Our target is a peptidase, or possibly one domain of it, with this sequence: MLSEHFSESEMSCHHCGQLPAGGISGVLLDGLERLRTIVGKPIYVTNAYRCPEHNAAVGGVSNSQHVHGTAADIYVDGMGVWELANICKQIFDGVGEYYGQEFVHVDMRDNGNSTGVYLWDDQE

We start from a minibinder of 65 residues: SRRRLERMFKRMVRILKFYGKDSEILKELEKALKEGKPTKELYKKAKEYFRKNPELYKDFNQSPR

Co-folded model of the target and the binder:
């Protein structure tokens, strides 16, 4: 286990089966554990680390946080995207709301001098 | 929106090519992109194809960022 509730298996790349060379970000794992405590329910990770080859295959941006092991795509049973994302905004540096696929992307990106969470959605 | 559909079609084409799926749906998506005429009907058809192929569906349901 990488942390109390999150395993190597669920955080590994779906294509190559591995974790990044430097491992999964400890700051990300701490954020996920804090989220787990707040929601009081299992957090399901649909995707975390993507190796560079898999990232390109899924149409990921070249500087994707998933390639750095600093991101996870998550959902919680019985919790909608809007509700989950609102909690995530208090914890993570990047939050993507994917209503069409019903998950939230969270990451610990470097926002530079920005004072807020980097927020986006899949809506037009 | 047309831009959102174009982004989705491009992602679907990339995934189909990655897994070597030389299929009629791939040809239809590429034609729509070339002509600048993506439709919601074709998107629904393509999603149905992805849903029947778990590896495609799983890769499509990921954040690009």
């Amino acid at each position: 286990m990488l942390s109390e509730h999150f395993s190597e298996s669920e955080m590994s790349c779906h294509h190559c089966g591995q974790l990044p060379a430097g491992g999964i970000s400890g700051v990300l794992l701490d954020g996920l554990e804090r989220l787990r405590t707040i929601v009081g329910k299992p957090i399901y990770v649909t995707n975390a680390y993507r190796c560079p080859e898999h990232n390109a295959a899924v149409g990921g941006v070249s500087n994707s946080q998933h390639v750095h092991g600093t991101a996870a795509d998550i959902y919680v049973d019985g919790m909608g995207v809007w509700e989950l994302a609102n909690i995530c905004k208090q914890i993570f540096d990047g939050v993507g709301e994917y209503y069409g696929q019903e998950f939230v992307h969270v990451d610990m990106r470097d926002n530079g001098n920005s004072t807020g969470v980097y927020l986006w959605d899949d809506q037009e | 929106s047309r831009r959102r559909l174009e982004r989705m079609f491009k992602r679907m084409v990339r995934i189909l090519k990655f897994y070597g799926k030389d299929s009629e749906i791939l040809k239809e998506l590429e034609k729509a992109l070339k002509e600048g005429k993506p439709t919601k009907e074709l998107y629904k058809k393509a999603k149905e194809y992805f849903r029947k192929n778990p590896e495609l569906y799983k890769d499509f349901n990921q954040s690009p960022r």

The target's site includes a helical stretch with His54, Ala57 and Val58, strands carrying Thr46, Asn47, Asp73 and the aromatics Tyr98, Phe103, His105 and Trp120, and loops bearing His14, His15 and Gln101. Every structure and outcome here is computed, not measured. The starting design has no reliable predicted placement on the target. Each candidate is built on the best design so far, which we call the baseline.

We begin with Q62S and R65Q, and predicted affinity rises. Both sit in the binder's tail loop, which now has a defined place. Ser62 rests against the target's Asn47. The binder's Gln65 lies on target Trp120, while its backbone hydrogen bonds to target Ser64 and to the backbone of the target's own Gln65. We cannot divide the credit, and both replacements enter the baseline.

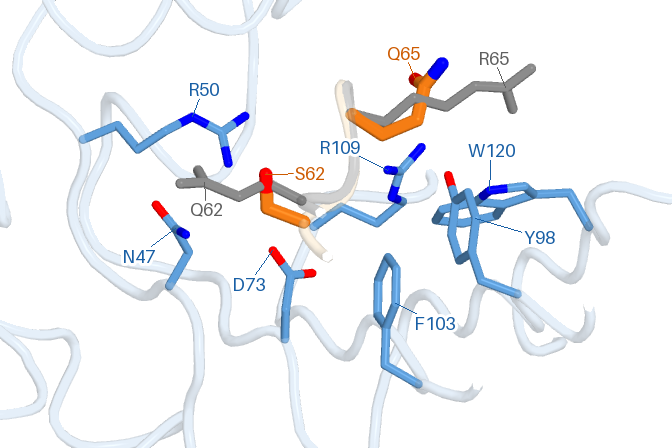
Q62S and R65Q, with old side chains gray, new ones orange, and target residues including Asn47, Tyr98 and Trp120 blue. Only one of the repeated predictions is pictured each time, with dashes for its possible hydrogen bonds; the discussion ignores those that don't recur across predictions.

Now take Y19S, in helix 1, together with S62W. This candidate scores far below the baseline. Tyr19 only grazed the target's His54, and Ser62 lay against its Asn47; now the binder cannot be placed with confidence. Crowding by tryptophan is plausible, though either replacement could be responsible.

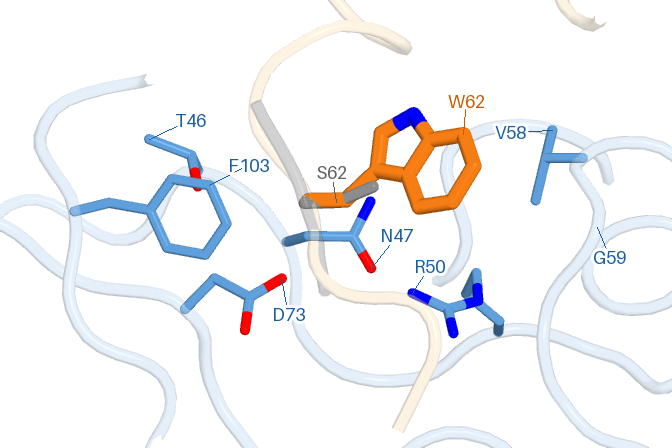
S62W among target residues including Thr46, Asn47 and Arg50.

With N61F, in the tail, predicted affinity is about unchanged. The side chain trades the target's Phe103 for Gln101, and binder Asp59 picks up target His14. The backbone hydrogen bond to target Thr46 survives, which may explain the tolerance. We keep Asn61.

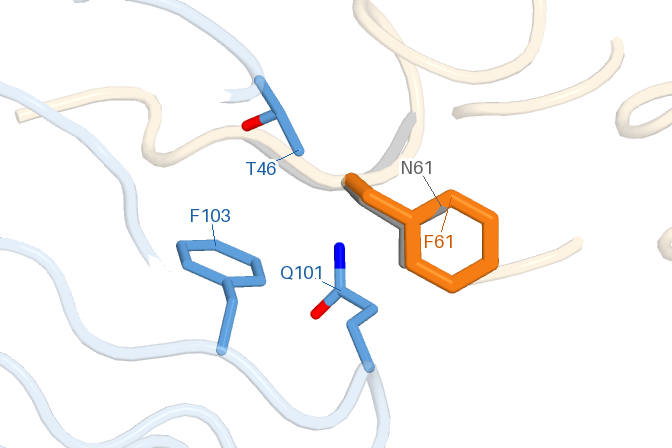
N61F beside the target's Thr46, Gln101 and Phe103.

Pairing Y19N with Q65F gives a candidate that scores level with the baseline. Phe65 retains glutamine's backbone bonds and its contact with target Trp120, and adds target Val61. Asn19 has no lasting partner, and binder Arg14 lets go of target Ala56 and Gly59. Gains and losses may cancel, and neither replacement is kept.

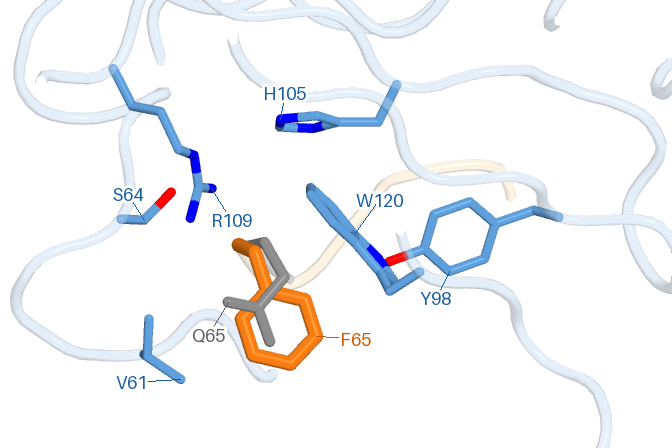
Q65F with target residues including Val61, Ser64 and Trp120.

Next is S62H alone, a far poorer predicted binder. Where serine sat against the target's Asn47, histidine leaves no dependable complex. This time position 62 is isolated. Glutamine, tryptophan and histidine all appear here in designs that cannot be placed, so I infer that there is room only for something small.

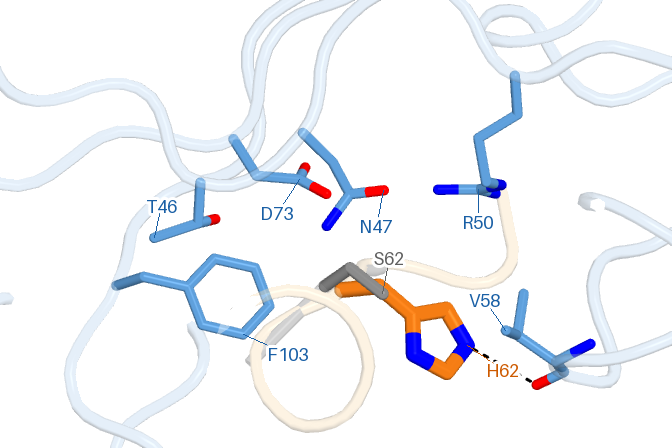
S62H near the target's Asn47, Arg50 and Asp73.

I15V, in helix 1, leaves the modelled interaction about as strong as before. Isoleucine's glancing contact with target Ala57 disappears with the shorter valine, while binder Tyr43 gains a hydrogen bond to the backbone of target Gly100. Either hydrophobic residue seems to serve, and Ile15 stays.

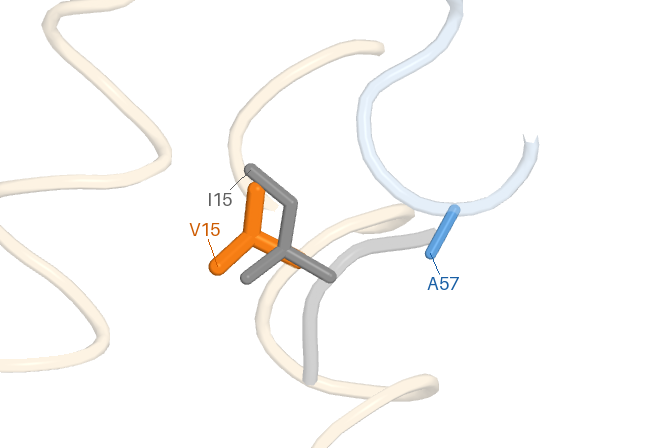
I15V beside the target's Ala57.

What about T39S? It scores about the same as the baseline. Neither threonine nor serine in this binder loop makes a lasting contact with the target, so removing a methyl group presumably matters little. We leave it behind.

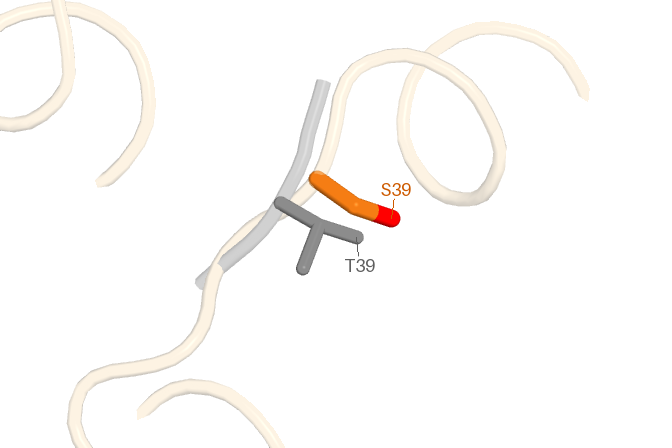
T39S, with no target residue near enough to draw.

Back in the tail, S63V makes predicted affinity fall sharply, and no reliable placement remains. Look at what serine was doing. Its backbone hydrogen bonded to the target's Arg50 and Asp73, and its hydroxyl to Tyr98 and His105, as it nestled against those rings and Phe103. Valine lacks the hydroxyl and adds a branch, so it probably both breaks bonds and crowds the pocket.

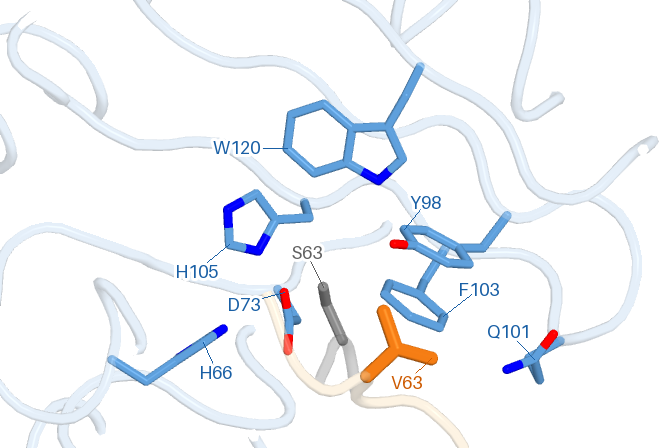
S63V among target residues including Asp73, Tyr98, Phe103 and His105.

F18S, in helix 1, is neither superior nor inferior by the score. Phenylalanine lay against the target's His15 and Ala57, and serine reaches only Ala57. The binder's Tyr19 and Asp59 now hydrogen bond to His15, perhaps compensating for the missing ring and for contacts lost in helix 4. The baseline retains Phe18.

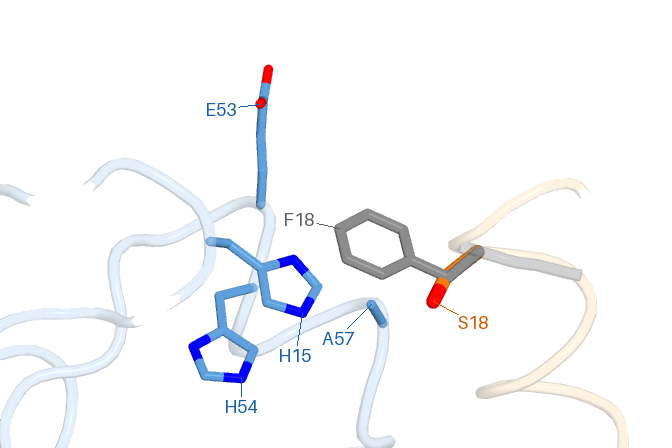
F18S with the target's His15, Glu53, His54 and Ala57.

Combine F60N, in helix 4, with S63I, and the modelled interaction gets much weaker. Phe60 had touched target Gln101 and bonded to it through the binder's backbone, and Ser63 had occupied the aromatic pocket. Now there is no trustworthy arrangement to inspect. Given the valine result, I suspect Ile63, but Asn60 may contribute.

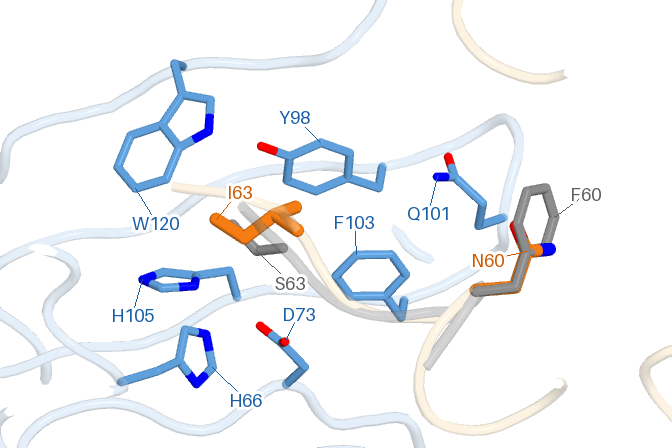
F60N and S63I with target residues including Tyr98, Gln101 and His105.

K58D reverses a charge in helix 4, and the candidate scores above the baseline. Like lysine, aspartate lies against the target's His14 and Thr46. Yet its backbone bond to target Asn47 is gone, as is the one from binder Phe60 to target Gln101. The contacts do not explain the gain, though a shorter or acidic side chain may suit this spot. Asp58 is carried forward.

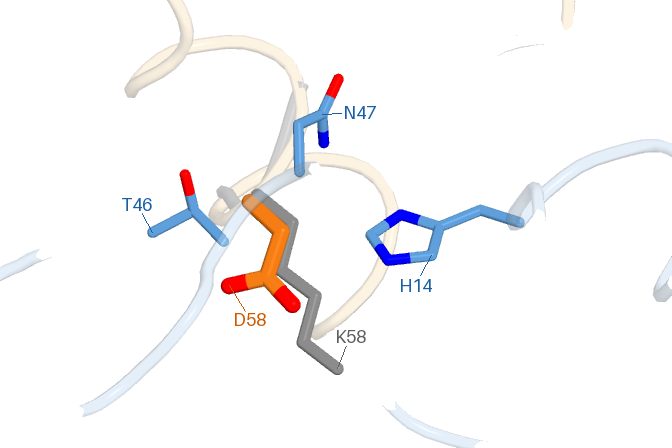
K58D beside the target's His14, Thr46 and Asn47.

R14S, in helix 1, comes with D58Q, and the pair is inferior by the score. Gln58 adds hydrogen bonds with the target's His14, Thr46 and Asn47, although binder Asp59 loses its bond to Asn47. The binder's Arg14 had bonded to the backbone of target Ala56 and lain across Ala57 and Gly59; serine only bonds to the Ala57 backbone. Either replacement could be the cost, so extra hydrogen bonds are no guarantee. We keep neither.

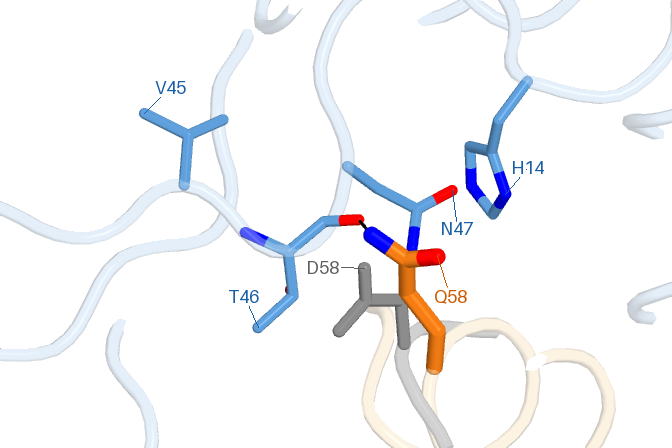
D58Q with the target's His14, Val45, Thr46 and Asn47.

With R2Q, early in helix 1, predicted affinity holds roughly steady. Neither side chain engages the target consistently, which suggests this charge matters little to the interface. The baseline stands.

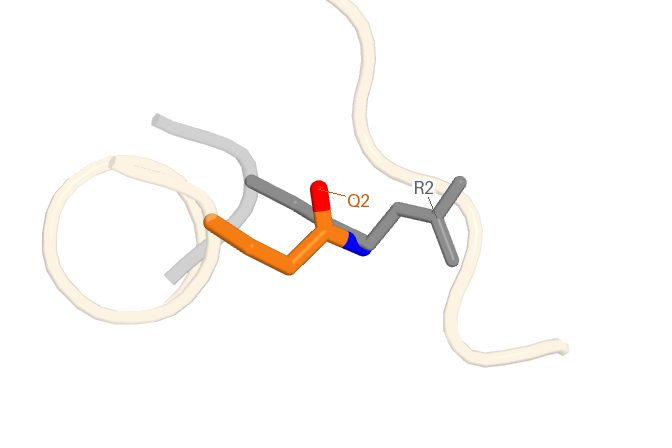
R2Q, with no target residue within drawing distance.

I15N gives a much poorer predicted binder. Isoleucine only brushed the target's Ala57 and Val58, yet with asparagine the binder has no convincing placement. Since valine was tolerated, the likely requirement is hydrophobic character, whether to meet that small nonpolar patch or to support the binder's own fold.

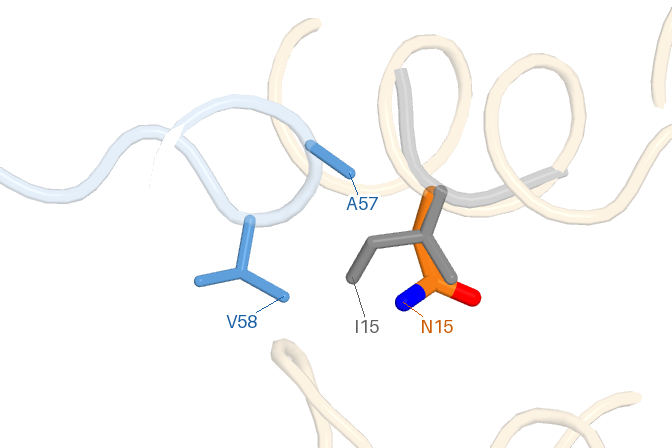
I15N laid onto the earlier design's pose, beside the target's Ala57 and Val58.

Turning to E55I, in helix 4, the modelled interaction gets stronger. Glutamate had no regular target partner, and isoleucine just reaches His14. Binder Asp58 leaves that histidine, and Phe60 regains its backbone bond to target Gln101. These shifts are small, so the benefit may be indirect, perhaps in how the helix sits. Ile55 joins the baseline.

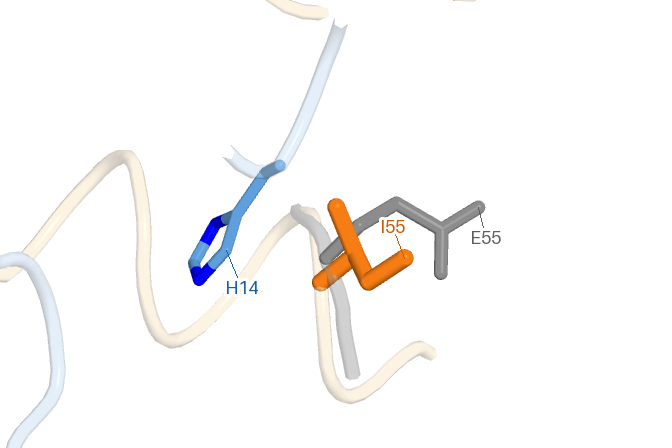
E55I beside the target's His14.

Y57W and F60V, both in helix 4, together score above the baseline. Position 57 has no persistent target contact before or after. Val60 keeps the backbone bond to target Gln101 but gives up the ring's packing there. Elsewhere, binder Ser1 and Phe18 reach target Glu124 and Glu53, respectively, while binder Arg14 and Asn61 leave target Val58 and Phe103. The binder may be settling differently, but neither replacement can be credited alone. Both are kept.

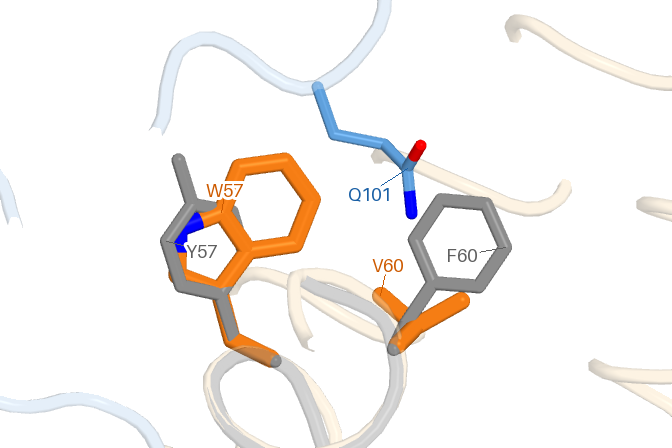
Y57W and F60V with the target's Gln101.

That candidate is the best overall. It carries E55I, Y57W, K58D, F60V, Q62S and R65Q, scores far above the start, and has a confidently predicted interface. Here is its sequence: SRRRLERMFKRMVRILKFYGKDSEILKELEKALKEGKPTKELYKKAKEYFRKNPILWDDVNSSPQ

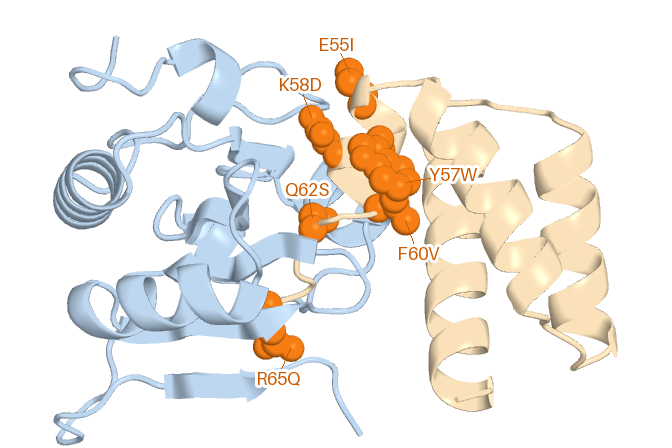
The whole final complex, with the target pale blue, the binder pale orange, and side chains that differ from the start as orange spheres.

So what does this target want? The predictions favor a binder whose residues 60 to 65 offer their backbone for hydrogen bonding. Within that stretch they favor a small residue at 62, against target Asn47, and serine at 63, bonding to target Tyr98 and His105. Positions 61 and 65 appear more forgiving, accepting an amide or phenylalanine.

In helix 4, they favor isoleucine at 55, aspartate at 58, and Trp57 together with Val60. Asp59, never varied, hydrogen bonds to the target's His14, Asn47 and His54. In helix 1, they favor a hydrophobic residue at 15, near target Val58. Arg14 is prudent to retain, while the ring at 18 seems dispensable.

What the predictions most disfavor is bulk at 62, a branched hydrophobic residue at 63, and a polar one such as asparagine at 15, however slight that position's contact looks.